The target is a CsgH-like domain-containing protein from Devosiaceae, or possibly one domain of it. The site lies across its strands and mixes nonpolar, polar and charged side chains. The binder is a nanobody, with residues numbered sequentially rather than by an antibody scheme. All structures and binding effects here are computed predictions, not experimental findings.

Target sequence: MNCDIVKVETPSSIELVGKVSSSEPAEGSYHFVIEKQGPSGRSDITQSGDFLIGAGDGEEEVGRVTLDMDPSAFYVAHLVIEWNGGEIDCRYDSRN

Starting nanobody: EVQLVESGGGLVQAGGSLRLSCVASGIIISTSRLAWYRQPPGNERDWVATIVFSLLRYADSVKGRFTVSRDNAKNTLYLQMNSLEPEDTATYYCWDSDNDIWGQGTLVTVSS

Here is the predicted structure of the unmutated complex.
């Protein structure tokens, strides 16, 4: 079980896309949590749900959040994946 | 140089309350995925609670009785434990999963 957070940029926005992958069929739940920190304070977004990776699929998109481009702010995201075999977390930090 | 230090453990009667603290030094924990674990005597470490920003999650055995929180200004993680039961007896550890750092633990003993 693996996870990833992929950044996709457009001219006016940033998208963060959560992904979960497995070499075996798997199912579980996800929590995609993003916090923006800037001069006006903090705000966060949470997306949660279930996922299913069938035989031969390998990878599933589990969350997609559109963020404004704000040069005075930064974003940190966590993708928490849970299944009967355990729990994993992936981190994205816009400052890196 | 990087440390997590738990405190607030002790002996308490069943039905009582304790508040555990976990102070971080050498790292900033405000954006980390943070957790509490506990190890009952003679047993393996069990997950208790997790905090990531506004996301709070609890083990079924403590849900409704325990509350995890964070004070970013003090770089400190808390665990408020209410309605304590003898089965809550354990050494409690905080964990910063982003940095893979554990504290040394604080012992909680709940007498019947």
């Amino acid at each position: 079980m693996n996870c990833d957070i992929v950044k996709v940029e457009t001219p006016s926005s940033i998208e963060l896309v959560g992904k979960v992958s497995s070499s075996e069929p798997a199912e579980g739940s996800y929590h995609f949590v993003i916090e923006k920190q800037g001069p006006s304070g903090r705000s966060d977004i949470t997306q949660s749900g279930d996922f299913l990776i069938g035989a031969g699929d390998g990878e599933e998109e589990v969350g997609r959040v559109t963020l404004d481009m704000d040069p005075s702010a930064f974003y940190v995201a966590h993708l928490v994946i849970e299944w009967n075999g355990g729990e994993i977390d992936c981190r994205y930090d816009s400052r890196n | 140089e990087v440390q997590l230090v738990e405190s607030g453990g002790g002996l308490v009667q069943a039905g009582g309350s304790l508040r555990l603290s976990c102070v971080a030094s050498g790292i900033i924990i405000s954006t980390s995925r943070l957790a509490w674990y506990r190890q009952p005597p003679g047993n393996e470490r069990d997950w208790v609670a997790t905090i990531v920003f506004s996301l709070l999650r609890y083990a079924d055995s403590v849900k409704g009785r325990f509350t995890v929180s964070r004070d970013n200004a003090k770089n400190t993680l808390y665990l408020q434990m209410n309605s304590l039961e003898p089965e809550d007896t354990a050494t409690y550890y905080c964990w910063d999963s982003d940095n893979d750092i554990w504290g040394q633990g604080t012992l909680v003993t709940v007498s019947s």

## Candidate 1

Q: I'm tempted to drop F53L from the panel. Would that mean missing a better binder?

A: No, predicted binding declines, so the starting design remains the current lead. In CDR2, F53 rests against target V33, E35, V76 and H78. Leucine keeps these and adds A77, but binder S54 loses its hydrogen bonds to target D44, and binder T31 its backbone bond to target R91. The flat ring may seat the surrounding loops better.

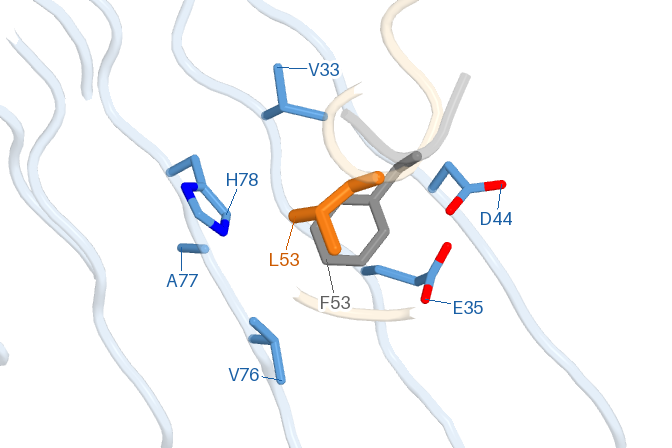
F53L near target V33, V76 and H78, with the old side chain gray, the new one orange and target residues blue. Dashes in these pictures mark polar contacts in a single prediction; the description keeps to bonds found in a majority of the models.

## Candidate 2

Q: What does T31K/R57N/D98E do to complex formation?

A: Complex formation is predicted to be strongly disfavoured, with no reliable pose. In the current lead, T31 in CDR1 touches target V76 and hydrogen-bonds to H78 and R91. R57 in CDR2 forms a salt bridge with target E82, as D98 in CDR3 does with target R91. Lysine could repel that arginine, and asparagine cannot form a salt bridge, but the effects are inseparable.

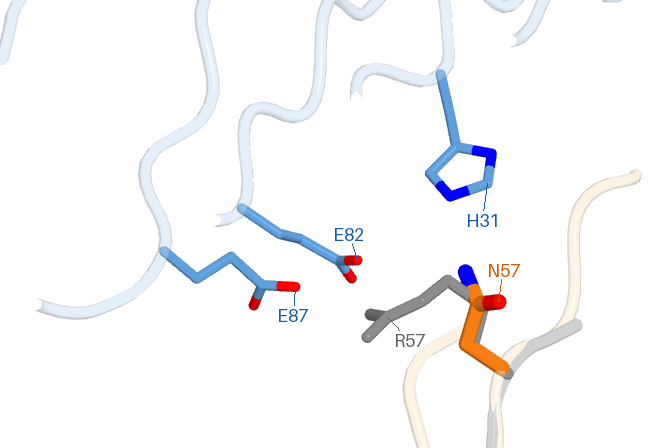
R57N overlaid on the earlier pose, near target H31, E82 and E87.

## Candidate 3

Q: Could you say whether the binder attaches better after R33K/F53W/D98W?

A: No, it is predicted to attach far less well, and no convincing complex emerges. R33 in CDR1 pairs with target E87, which lysine may reach less easily. The tryptophans add bulk where F53 already packs and remove D98's charge pairing with target R91. Any of these could contribute.

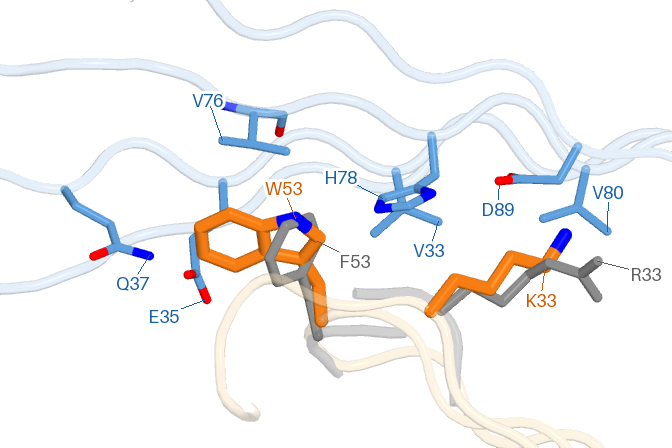
F53W and R33K overlaid on the earlier pose, near target V33, V76, H78 and D89.

## Candidate 4

Q: Is S30D/L56I/R57K a gain or a loss for binding, in your view?

A: A predicted gain, and it becomes the current lead. S30 in CDR1 has no lasting contact, whereas aspartate hydrogen-bonds to target Q37 and forms a salt bridge with R42. K57 gives up arginine's packing against target H31 but pairs with E87 as well as E82. Binder S54 gains a hydrogen bond to target T46, while position 56 has no stable contact before or after. Better charge matching is a plausible explanation, though no single mutation can be credited.

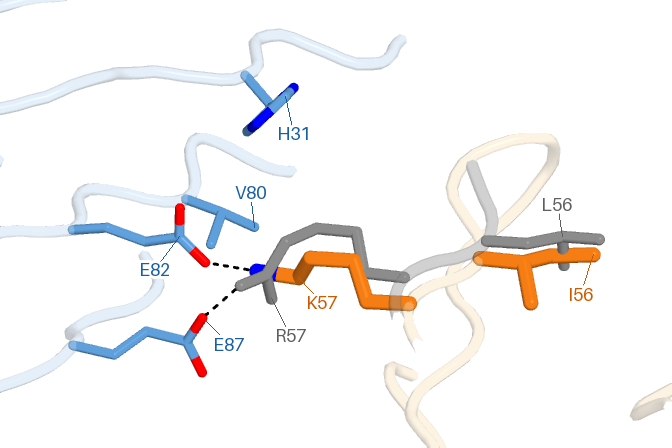
R57K and L56I near target H31, V80, E82 and E87.

## Candidate 5

Q: Does T31D/K57L make the association less stable?

A: Yes, much less stable in the model. D31 trades threonine's contacts with target V76, H78 and R91 for a salt bridge to R42. L57 lies against target H31 and V80 instead of pairing with E82 and E87. The binder shifts, and its W47 and T50 now reach target E87. The new contacts apparently cannot replace the old ones.

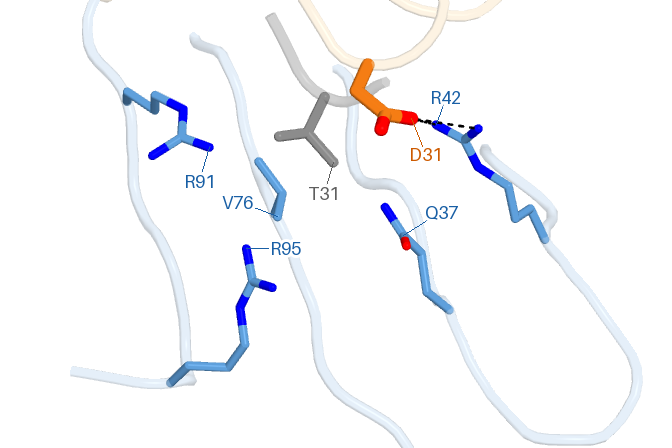
T31D near target Q37, R42, V76 and R91.

## Candidate 6

Q: Is T31D/F53Y/S54G likely to strengthen binding?

A: No, predicted binding is far weaker, and the pose is uncertain. Aspartate puts a charge where T31 meets target V76, tyrosine adds a hydroxyl to the packed F53 ring, and glycine removes the S54 hydroxyl near target T46. Their shares of the loss are unknown.

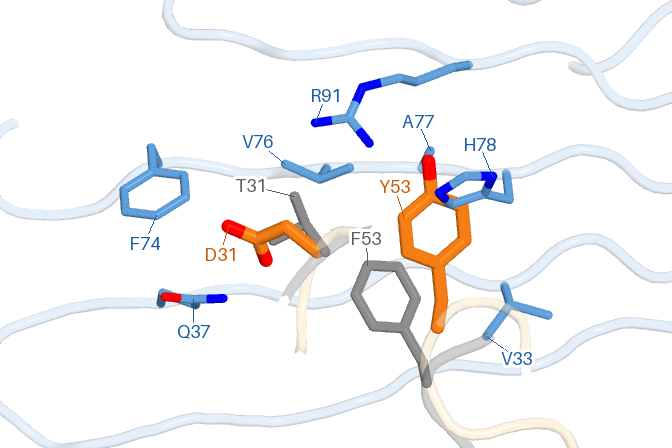
F53Y and T31D overlaid on the earlier pose, near target V33, V76, H78 and R91.

## Candidate 7

Q: Would dropping R33G/S54D/L55Y mean missing a better binder?

A: No, predicted binding falls sharply, leaving no dependable pose. Glycine removes R33's salt bridge to target E87, and aspartate brings negative charge near target D44. Tyrosine enlarges L55, which lies against target H31 and V33. Lost attraction, repulsion and crowding are all possible causes.

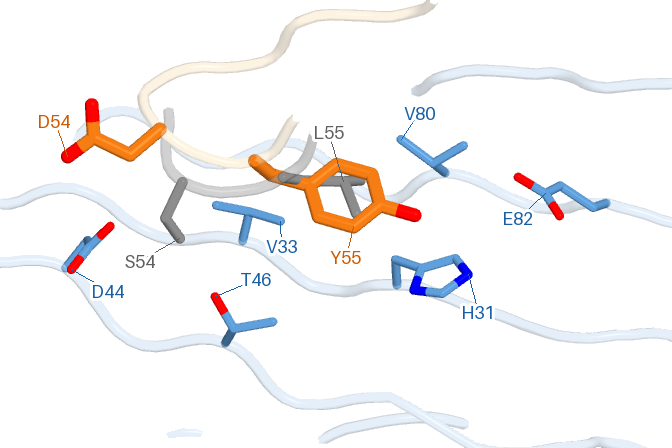
L55Y and S54D near target H31, V33, D44 and T46.

## Candidate 8

Q: What is the expected effect of R33I on complex formation?

A: Complex formation is predicted to be disfavoured. Isoleucine still touches target D89 and adds H78, but the salt bridge to E87 disappears, as does the bond from binder S54 to target T46. Nonpolar packing seems a poor substitute for positive charge beside these acids.

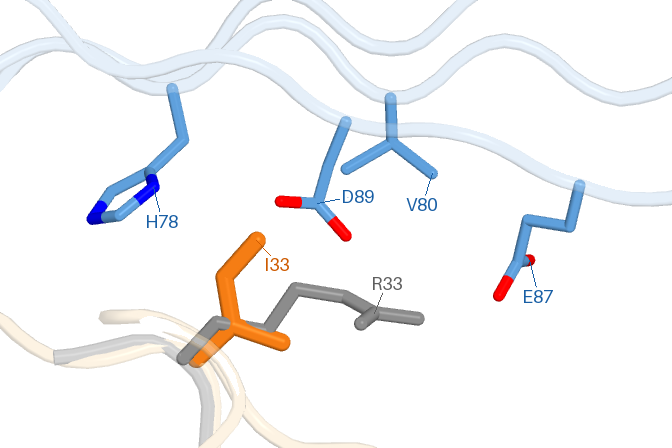
R33I near target H78, V80, E87 and D89.

## Candidate 9

Q: Does the binder attach better after D98E?

A: Yes, it is predicted to attach better, and this becomes the current lead. D98 pairs with target R91 but sits close to the like-charged D89. E98 packs against R91 instead and makes a backbone hydrogen bond with D89. Binder S97 also bonds to D89, while binder R33 moves its packing from D89 to target H78 and V80. The longer side chain may ease repulsion enough to outweigh the lost salt bridge and the lost contacts with target T46 and H31.

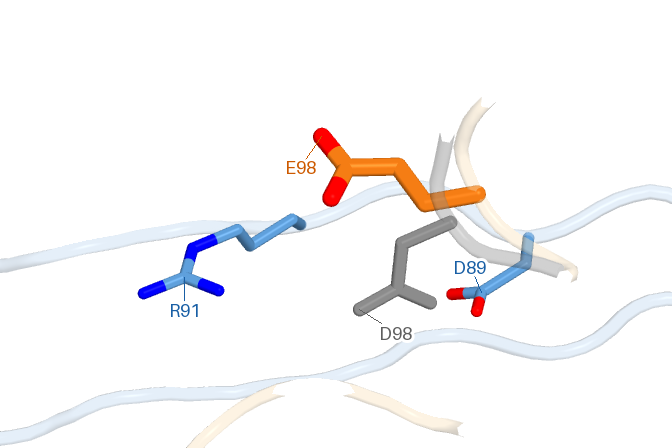
D98E near target D89 and R91, with the old binder overlaid on the new pose.

## Candidate 10

Q: Would you call L55V/E98T a gain or a loss?

A: A predicted gain, so both mutations carry into the current lead. L55 only grazes target V33 and T46, and valine has no persistent contact. T98 gives up packing on target R91 but keeps the backbone bond with D89 and adds side-chain hydrogen bonding to it. Binder R33 touches D89 again. A neutral hydroxyl plausibly suits this acid, although valine may also contribute.

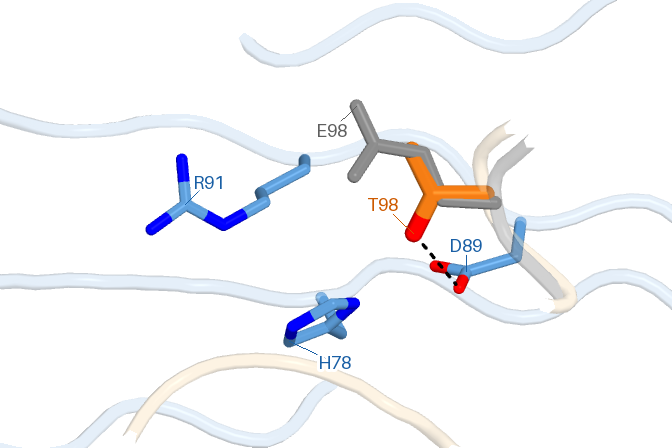
E98T near target H78, D89 and R91.

## Candidate 11

Q: Does T98D destabilise the association?

A: Yes, greatly, according to the prediction. Aspartate touches target R91 but replaces threonine's hydrogen bonds to D89 with a close approach of like charges. Binder T31 loses its backbone bond to R91, and binder R33 its packing on D89. This single mutation supports the idea that a short acid here is repelled.

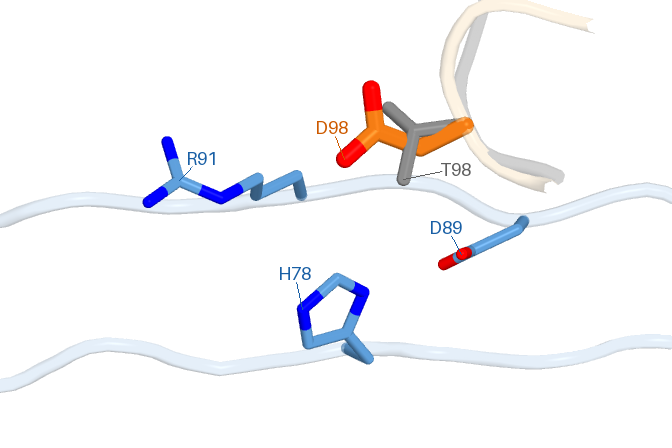
T98D near target H78, D89 and R91.

## Candidate 12

Q: Is F53Y likely to strengthen binding?

A: No, it is predicted to weaken it severely, with no trustworthy pose. F53 fits against target V33, I34, E35, V76 and H78. Tyrosine adds only a hydroxyl, which suggests that the spot lacks either room or a suitable partner for it.

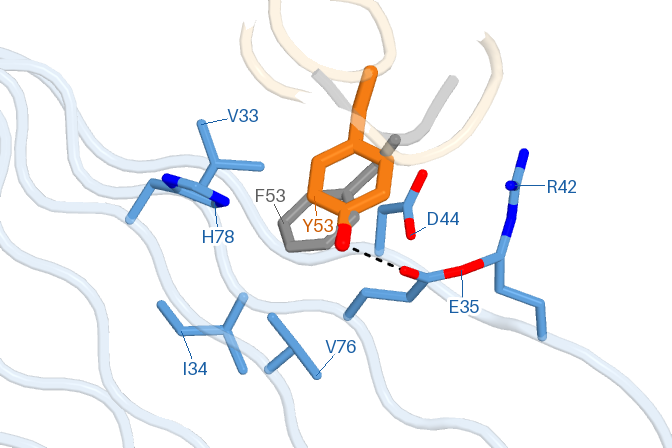
F53Y near target V33, I34, E35, V76 and H78.

## Candidate 13

Q: If I drop T31R/S54A/S97Y, do I miss a better binder?

A: No, predicted binding declines steeply and the placement is unresolved. In the current lead, T31, S54 and S97 hydrogen-bond to target R91, D44 and D89, respectively. Arginine brings like charge toward R91, alanine lacks a hydroxyl, and tyrosine holds its hydroxyl much farther out. No one mutation can be blamed.

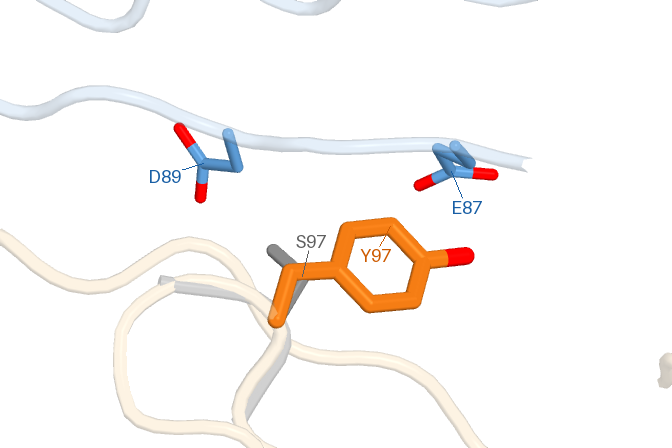
S97Y overlaid on the earlier pose, near target E87 and D89.

## Candidate 14

Q: How should S97I affect complex formation?

A: Complex formation is predicted to be heavily disfavoured, with no clear pose. S97 in CDR3 nestles against target D89 and hydrogen-bonds to it. Isoleucine is bulkier and has no hydroxyl, so it may crowd the acid while denying it a partner.

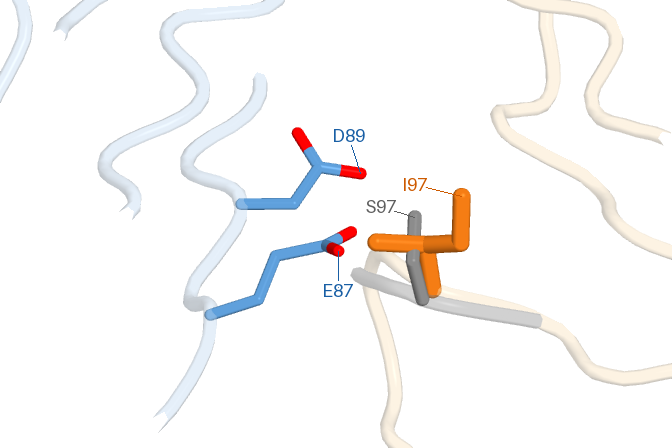
S97I overlaid on the earlier pose, near target E87 and D89.

## Candidate 15

Q: Can you tell me whether S54K attaches better?

A: No, predicted attachment is far poorer, and the model finds no credible arrangement. S54 makes backbone and side-chain hydrogen bonds with target D44. Lysine offers the opposite charge to that acid, but is probably too long to preserve the close fit.

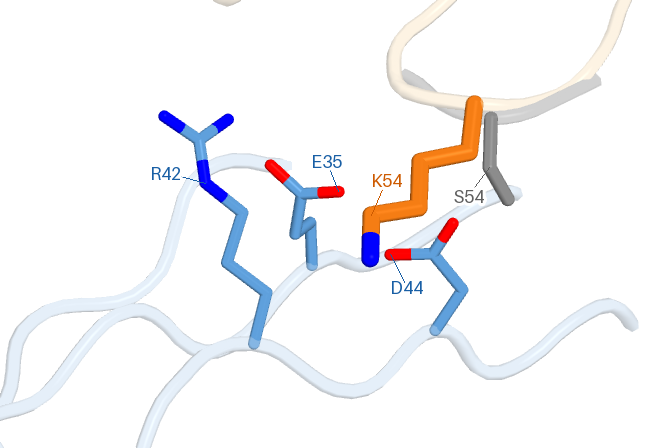
S54K overlaid on the earlier pose, near target E35, R42 and D44.

## Candidate 16

Q: Is S32V/S54N a gain or a loss?

A: Seemingly a large loss in predicted binding, with no settled pose. S32 in CDR1 only brushes target H78, and valine adds branching there. Asparagine can hydrogen-bond, but may miss serine's geometry at target D44. Either mutation could be responsible.

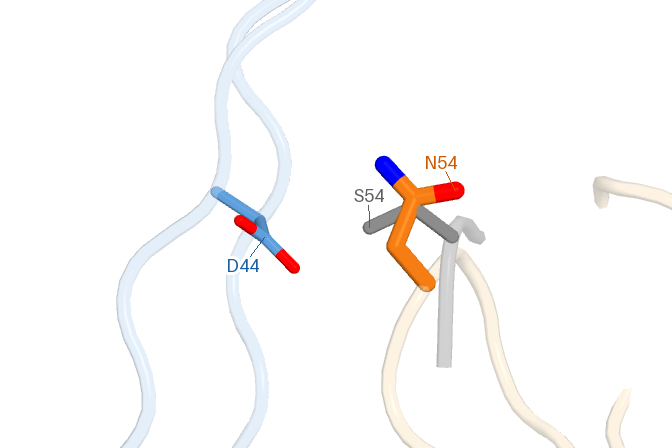
S54N near target D44.

## What the target wants

The best design overall is candidate 10, which carries S30D/L55V/L56I/R57K/D98T relative to the start. Its predicted binding is far better, and its interface is modelled with confidence.

Final nanobody: EVQLVESGGGLVQAGGSLRLSCVASGIIIDTSRLAWYRQPPGNERDWVATIVFSVIKYADSVKGRFTVSRDNAKNTLYLQMNSLEPEDTATYYCWDSTNDIWGQGTLVTVSS

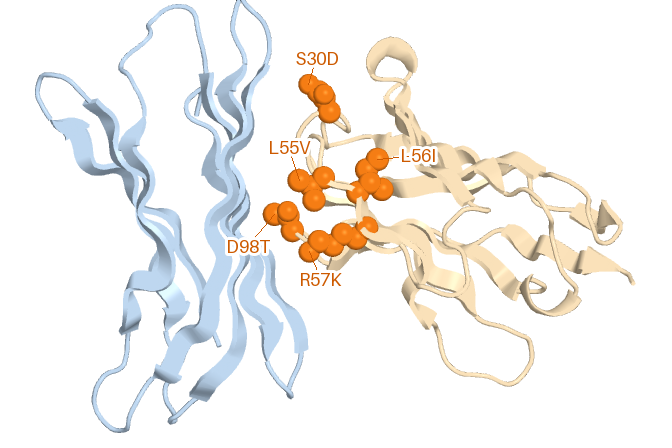
The final complex, with the target pale blue, the binder pale orange and side chains that differ from the start as orange spheres.

The predictions favour phenylalanine at binder position 53, against the target patch around V33, V76 and H78, with binder V52 alongside. They favour small hydroxyl side chains facing target acids: S54 at D44, and S97 and T98 at D89. Binder R33 supplies positive charge for target E87, which binder W95 also touches.

Binder T31 links target V76, H78 and R91, and binder D30 pairs with target R42 despite lying near E35, though neither position is tested alone. Binder positions 55 to 57 hold no steady contact in the final model.

The predictions argue against leucine or tyrosine at binder position 53, losing the charge at 33, bulky replacements at 54 or 97, and aspartate at 98.